The target is a bacterial Rieske domain-containing protein: MSAFVKAARVAELAPGTMKQVAIGPRRVLLANVGGQFFAVDDTCTHEDASLSRGVLRGEWVKCPLHGSRFNVRTGEVVEDPASETLATYPVRIEGDEVWIGTPS

The starting binder is an antibody Fv: VH: EVQLVQSGAEVKKPGESLKISCKGSGYSFTSSLIGWVRQMPGKGLEWMGIISFSDSYTRYSPSFQGQVTISADKSISTAYLQWSSLKASDTAMYYCARRGSEGNYGFNLAYWGQGTLVTVSS VL: QSVLTQPPSVSGAPGQRVTISCTGSSSNIGAGNIVHWYQQLPGTAPKLLIYGNNNRPSGVPDRFSGSKSGTSASLAITGLQSEDEADYYCQSWLGSSSASVFGGGTKLTVL

Folding the sequences together gives this model.
């Protein structure tokens, strides 16, 4: 059973920006890609680095440590050295709030 | 159904204050995202700003920052647009609009009030 | 002055296809910012017509469609009808700000 929790205000996160949010014990990257919101694991699958401390460019986030790139829509690796996908999280906008679901 | 009902037309003089309202119904607006849009006579739509009802967090267009105040009273599902001192150039139709529920997109204004005509003349 | 440029007017005959452009820059539409479209019939409030570049809300006919390429977005109307005579506005985010902006608007005349 997935539970949704409030992660941000719609109005606080500008296009092309991202933030780390805590969803229970998980660190999740919430990205605003041109007005659309996506959520993936914040931890790079190559080595333990916070993706939210990297660079968001379009749909791609670049890990600050070794430059792996991931698609924030799909979690897919788009540039090595990472080889494992990021988990994605359902995002729901409820009124003025961005909510993120957690897989069970 | 979601409805936004705005306060009635206003005829004012320069220098007077004004607060117009936008009341929502159809479900709770306690977490609504409400925007205000100006349309000067014969002109296009201008995005003025938005407010998050849950905590009154606001964002203004740079053109309107410091020119108006956007506020809300979530206990009565009402947003407000306010001037401390009206100018003749404030003569316009003012719409409130609510973000739609479809998708994960921001600022898609799916529900619109009927508009409030504000006329400022001496 | 809008950062999103639309032609002031467009016309077409019933049954024809017309397009309305919304031209931005590399800092907005070209940066991937999403475009919404609104229809404003004479004497009425605007109505959301297209959201998220190319999605139709319930109740909007499929003869309305949206697209985005490069620094521009486009609204297409096929099977033009007399009731389509209205003003049309695009909307997008203002650069990398959390503010929004409308295009200047396009008056569609059905001949």
């Amino acid at each position: 059973m997935s539970a949704f929790v409030k992660a941000a205000r719609v109005a606080e996160l500008a296009p092309g920006t991202m933030k780390q949010v805590a969803i229970g014990p998980r660190r999740v990257l919430l990205a605003n890609v041109g007005g659309q919101f996506f959520a993936v694991d914040d931890t790079c699958t190559h080595e333990d680095a916070s993706l939210s401390r990297g660079v968001l460019r379009g749909e791609w986030v670049k890990c600050p440590l070794h430059g792996s790139r991931f698609n924030v829509r799909t979690g897919e690796v788009v540039e090595d050295p990472a080889s494992e996908t990021l988990a994605t999280y359902p995002v729901r906008i409820e009124g003025d709030e961005v909510w993120i679901g957690t897989p069970s | 159904e979601v409805q936004l009902v705005q306060s009635g037309a206003e005829v004012k003089k320069p220098g007077e204050s004004l607060k117009i309202s936008c009341k929502g119904s159809g479900y709770s607006f306690t977490s609504s995202l409400i925007g205000w849009v100006r349309q000067m006579p014969g002109k296009g739509l201008e995005w003025m700003g938005i407010i998050s009802f849950s905590d009154s967090y606001t964002r203004y267009s740079p053109s309107f920052q410091g020119q108006v105040t956007i506020s809300a009273d979530k206990s009565i599902s009402t947003a407000y647009l306010q001037w401390s001192s009206l100018k003749a150039s404030d003569t316009a139709m003012y719409y409130c609009a609510r973000r739609g529920s479809e998708g994960n997109y921001g600022f898609n204004l799916a529900y619109w009030g009927q508009g409030t005509l504000v006329t400022v003349s001496s | 002055q809008s950062v999103l440029t639309q032609p002031p007017s467009v016309s077409g005959a019933p049954g024809q296809r017309v397009t309305i452009s919304c031209t931005g820059s590399s800092s907005n539409i070209g940066a991937g910012n999403i475009v919404h479209w609104y229809q404003q019939l004479p004497g009425t409030a605007p109505k959301l017509l297209i959201y998220g570049n190319n999605n139709r809300p319930s109740g909007v006919p499929d003869r309305f469609s949206g697209s985005k390429s490069g620094t521009s977005a486009s609204l297409a109307i096929t099977g033009l009808q007399s009731e389509d005579e209205a003003d049309y506005y695009c909307q997008s985010w203002l650069g990398s700000s959390s503010a929004s902006v409308f295009g200047g608007g396009t008056k569609l005349t059905v001949l």

Numbering is sequential along each chain, and binder residues are marked heavy or light. The site centres on three stretches of the target, R9 to P15, N32 to F37 and V91 to E97, which mix strand and loop. At the start, CDR-H1 and CDR-H2 gather around target D96 and R9, CDR-H3 lies along G35 to F37 and I93, and the light chain covers A14, P15, G34 and G35. All structures and outcomes here are computed rather than measured, with a model's score for the interface standing in for binding.

## Round 1: light W93Y

Light W93, in CDR-L3, rests against target P15 and G35. Tyrosine is superior by the score, and this variant becomes the current lead. The new ring keeps both contacts and adds target G34, while light N33 meets target P15 and heavy Y105 hydrogen-bonds to target Q36. Glycines leave their backbone exposed, and the smaller ring may fit that surface more closely.

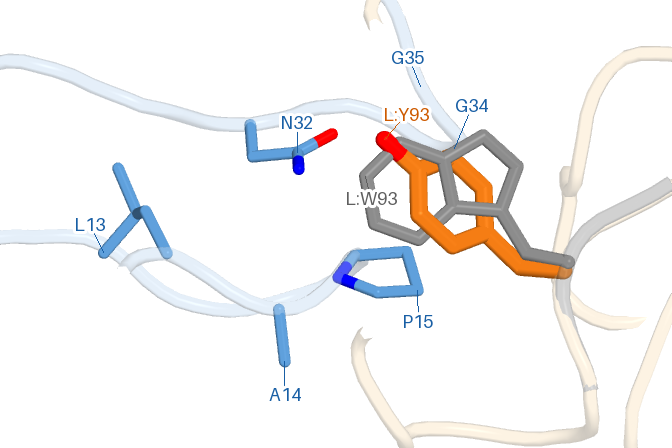
Light W93Y, with the old side chain gray, the new one orange and target L13, A14, P15, N32, G34 and G35 blue. In every panel, a dashed line is a polar contact in that particular model; the description keeps to bonds found in a majority of the models.

## Round 2: light N33D

This replacement puts a charge on the CDR-L1 residue touching target P15. By the score it is inferior, so asparagine stays. The aspartate contacts target G34 instead, light I34 loses target G35, and light S98 loses its hydrogen bond to the target A11 backbone. A carboxylate probably suits this uncharged patch poorly, despite new heavy-chain contacts with A11.

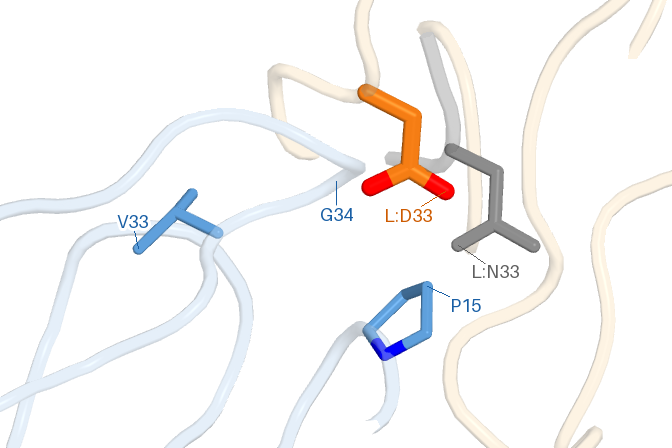
Light N33D beside target P15, V33 and G34.

## Round 3: heavy Y105F

Heavy Y105, in CDR-H3, lies against target Q36 and hydrogen-bonds to it. Phenylalanine scores about level, leaving the current lead unchanged. The ring contact survives without the hydroxyl, which suggests that the hydrogen bond adds little.

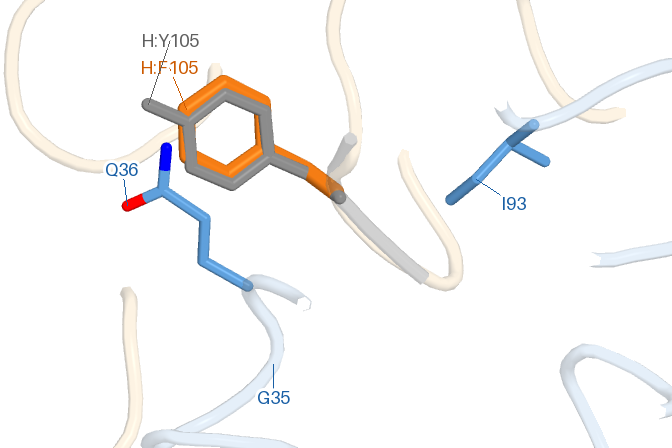
Heavy Y105F with target G35, Q36 and I93.

## Round 4: heavy E102D

Heavy E102, also in CDR-H3, has no consistent contact with the target. The shorter acid proves superior by the score and is carried forward. It finds no steady partner either. Packing increases around target G34, Q36 and F37, but hydrogen bonds from heavy N104 and Y105 are lost, so the contacts do not clearly explain the gain.

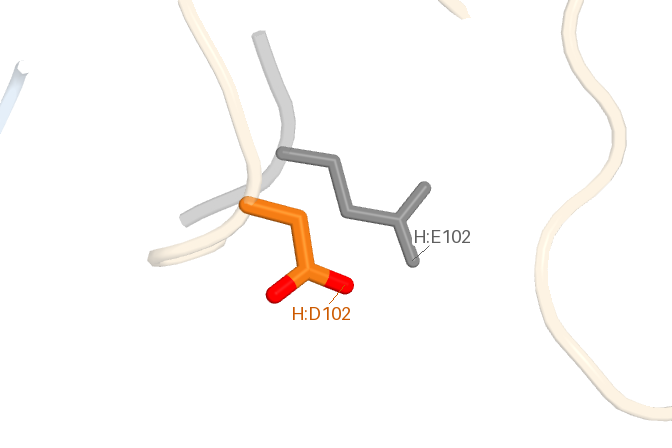
Heavy E102D, with no target residue near enough to draw.

## Round 5: heavy G103T

The neighbouring heavy G103 only grazes target I93. The score rates threonine superior, and it joins the current lead. Its own contact remains marginal, but heavy R99 trades its contact with target I93 for a hydrogen bond to the G95 backbone. A branched residue in place of flexible glycine may steady the loop in a useful shape.

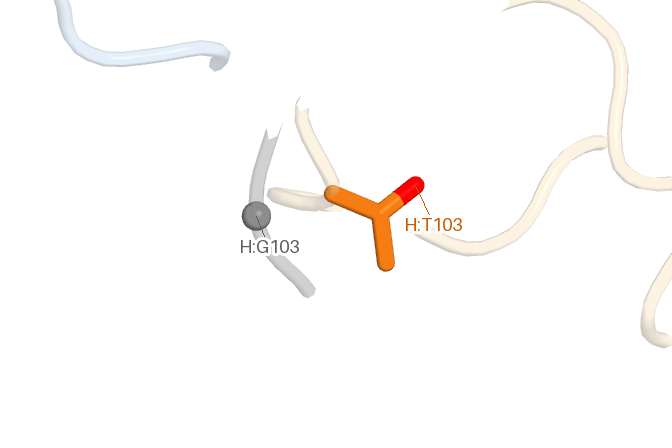
Heavy G103T, with no target residue within drawing range.

## Round 6: heavy D102Y

Heavy D102 now sits at the fringe of target I93, E94 and G95. Tyrosine here is far inferior by the score and is dropped. The ring reaches target E94, but heavy R99, N104 and F107 lose contacts with target G95, I93 and A11, respectively. Since aspartate outranks both glutamate and tyrosine, the loop seems to prefer a short side chain here.

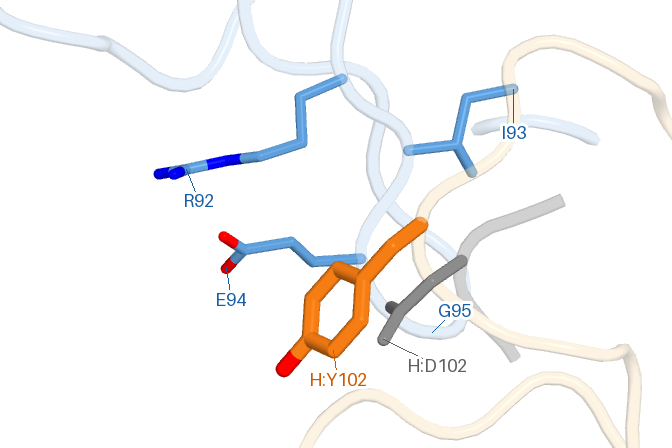
Heavy D102Y near target R92, I93, E94 and G95.

## Round 7: light Y93F

This replacement removes the hydroxyl from the ring covering target P15, G34 and G35. The result is far inferior by the score, and tyrosine stays. Phenylalanine touches the same residues, although nearby light N33 and S98 lose their packing against target P15 and A14. The hydroxyl may help organize the surrounding loops, but it shows no hydrogen bond to the target that would explain so large a drop.

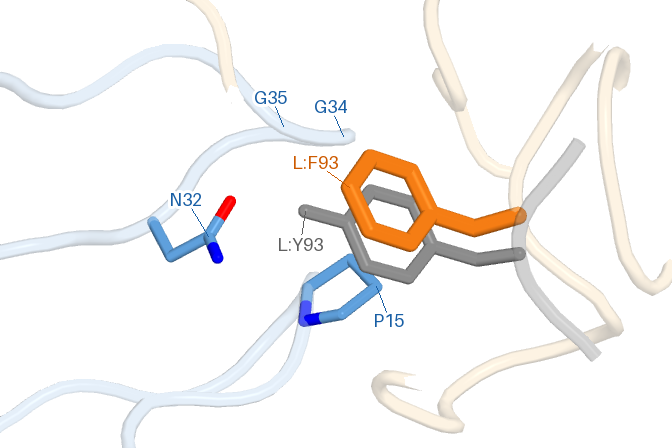
Light Y93F with target P15, N32, G34 and G35.

## Round 8: light S96I

Light S96, in CDR-L3, brushes target A14 and P15. Isoleucine comes out inferior by the score and is not kept. It engages them no more closely, and nothing else shifts, so the contacts offer no explanation. One possibility is the cost of leaving a larger hydrophobic group exposed.

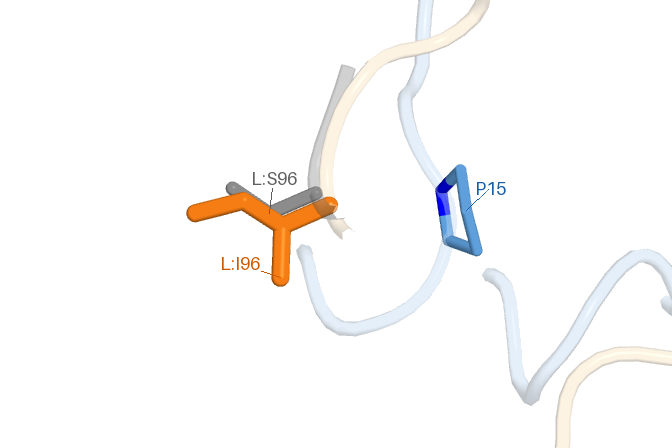
Light S96I near target P15.

## Round 9: heavy R99F

Heavy R99, in CDR-H3, donates a hydrogen bond to the backbone of target G95. With phenylalanine the design is far inferior by the score, so the current lead stands. The ring makes no lasting contact, and packing against target I93, A11 and P15 is lost elsewhere. Arginine's reach and polar tip probably help seat the whole loop.

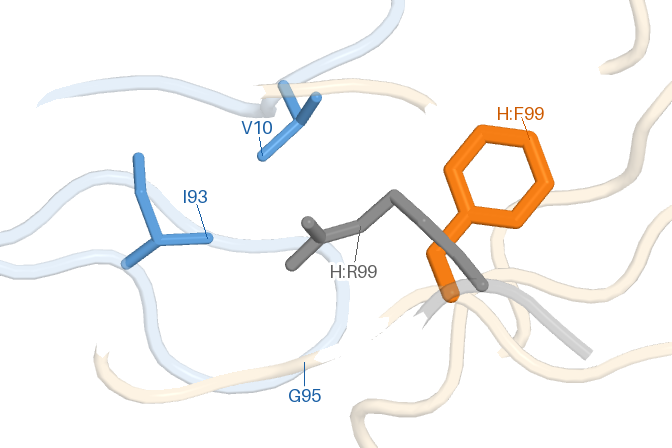
Heavy R99F with target V10, I93 and G95.

## Round 10: heavy L33K

Heavy L33, in CDR-H1, nestles against target V10 and D96. Lysine is far inferior by the score, and leucine is retained. The model cannot place the variant reliably, so its contacts are unknown. A positive charge near target D96 might look attractive, but burying it beside V10 plausibly costs more than it returns.

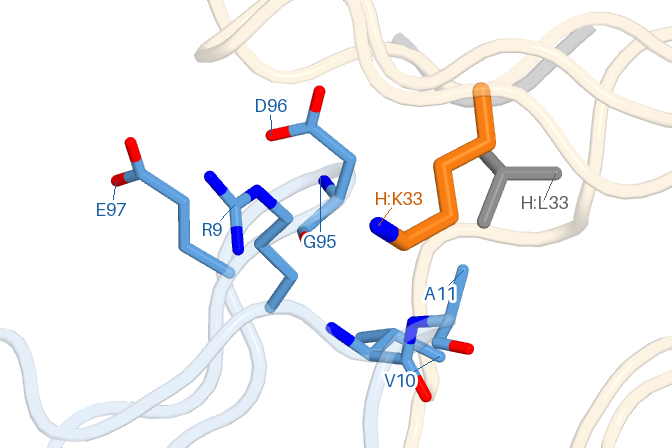
Heavy L33K laid onto the earlier design's pose, with target R9, V10, A11, G95, D96 and E97.

## Round 11: light Y93L

Here an aliphatic side chain replaces the ring spanning target P15, G34 and G35. The score marks it far inferior, and it is set aside. Leucine holds P15 but loses both glycines, while CDR-H3 contacts rearrange. Hydrophobicity alone appears insufficient on this surface.

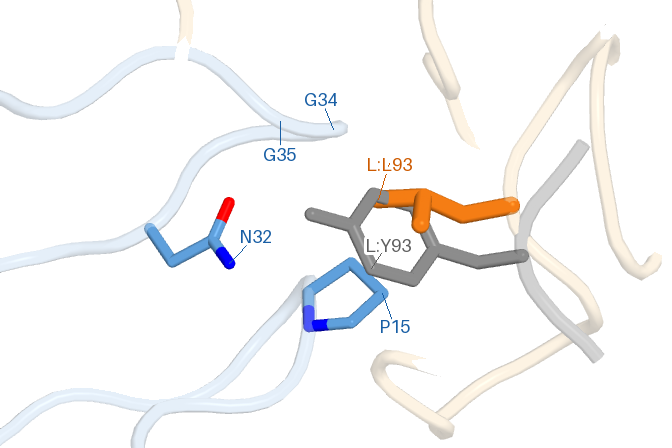
Light Y93L beside target P15, N32, G34 and G35.

## Round 12: heavy S52R

Heavy S52, in CDR-H2, sits against target D96, which also takes hydrogen bonds from heavy S31, F53 and S54. By the score, arginine is far inferior, and serine remains. No dependable pose emerges. The long side chain probably crowds the close network around D96, despite its complementary charge.

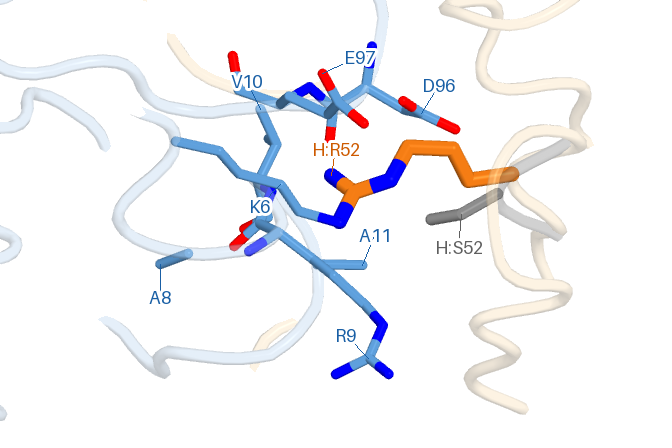
Heavy S52R laid onto the earlier design's pose, with target K6, A8 to A11, D96 and E97.

## Round 13: light Y93N

A small polar amide takes the place of the tyrosine over target P15, G34 and G35. This variant is far inferior by the score and goes no further. Asparagine touches only P15, and light N33 and S98 lose the same packing as with phenylalanine. Taken together, the variants suggest that the position benefits from both tyrosine's ring and its hydroxyl.

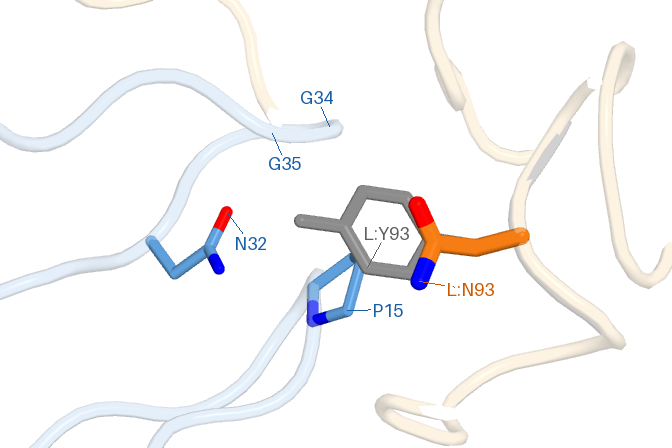
Light Y93N with target P15, N32, G34 and G35.

## Round 14: heavy D55P

Heavy D55, in CDR-H2, lies against target R9 and forms a salt bridge with it. Proline is far inferior by the score, so aspartate stays. The predicted complex is too uncertain to read. Proline removes the charge and constrains the backbone next to the residues holding target D96, and either effect could be responsible.

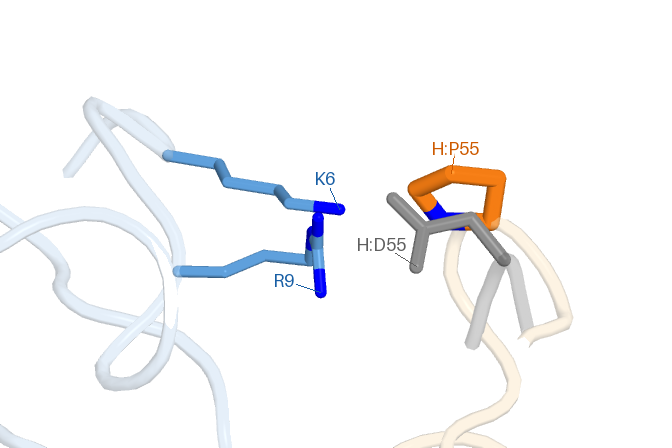
Heavy D55P near target K6 and R9.

## Round 15: light S96T

Threonine adds a methyl group to the serine skimming target A14 and P15. The score is essentially unchanged, and the current lead keeps serine. Threonine has no steady target contact. Set beside isoleucine, this suggests an edge position that is comfortable with small polar residues.

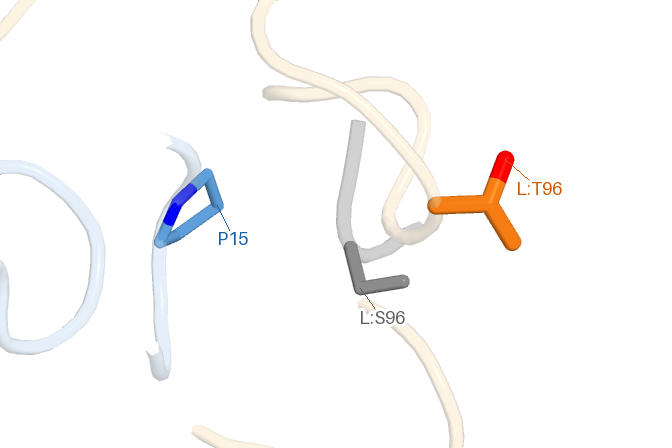
Light S96T beside target P15.

## Round 16: heavy N104T

Heavy N104, in CDR-H3, contacts target Q36 and I93 and hydrogen-bonds to the F37 backbone. Threonine is inferior by the score and is not adopted. It retains only Q36. Heavy T103 gains contacts with target R92 and I93, but heavy R99 loses its bond to target G95. Asparagine's longer amide probably reaches backbone that threonine cannot.

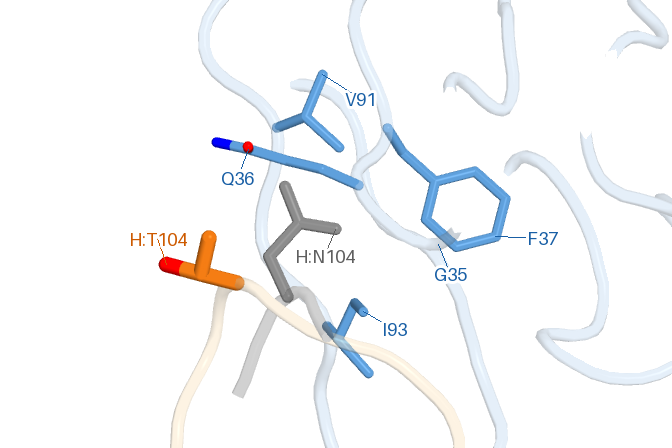
Heavy N104T with target G35, Q36, F37, V91 and I93.

## The resulting design

The best design overall combines light W93Y with heavy E102D/G103T. It is far superior to the start by the score, and its interface is predicted with confidence.

Its sequence is: VH: EVQLVQSGAEVKKPGESLKISCKGSGYSFTSSLIGWVRQMPGKGLEWMGIISFSDSYTRYSPSFQGQVTISADKSISTAYLQWSSLKASDTAMYYCARRGSDTNYGFNLAYWGQGTLVTVSS VL: QSVLTQPPSVSGAPGQRVTISCTGSSSNIGAGNIVHWYQQLPGTAPKLLIYGNNNRPSGVPDRFSGSKSGTSASLAITGLQSEDEADYYCQSYLGSSSASVFGGGTKLTVL

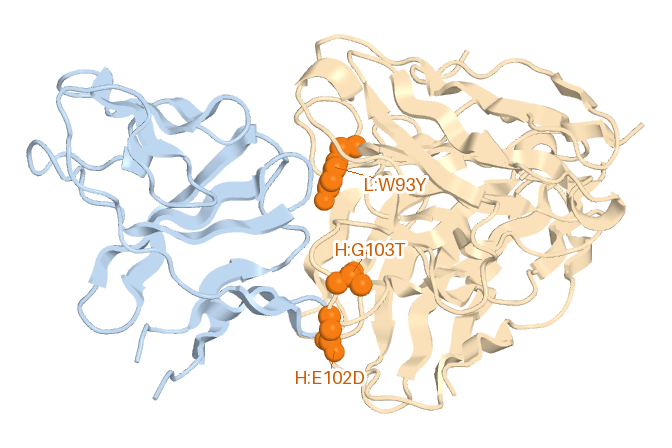
The whole final complex, with the target pale blue, the binder pale orange and side chains that differ from the start as orange spheres.

## What the target wants

Around target D96, the predictions favor a compact cradle: small heavy S52, hydrogen bonds from heavy S31, F53 and S54, and nonpolar heavy L33 against target V10. Acidic heavy D55 pairs with target R9. Over target P15, G34 and G35, they favor tyrosine at light 93, with neutral light N33 alongside.

In CDR-H3, heavy R99 and N104 supply polar groups that reach the target backbone at G95 and F37. Aspartate at heavy 102 and threonine at heavy 103 are preferred despite little direct contact, perhaps for loop shape. Heavy 105 tolerates phenylalanine, and light 96 tolerates threonine.

The predictions argue against long basic residues at heavy 33 and 52, proline at heavy 55, aromatics at heavy 99 and 102, a shorter side chain at heavy 104, an acid at light 33 and a bulky hydrophobe at light 96. At light 93, even removing the hydroxyl carries a large predicted cost.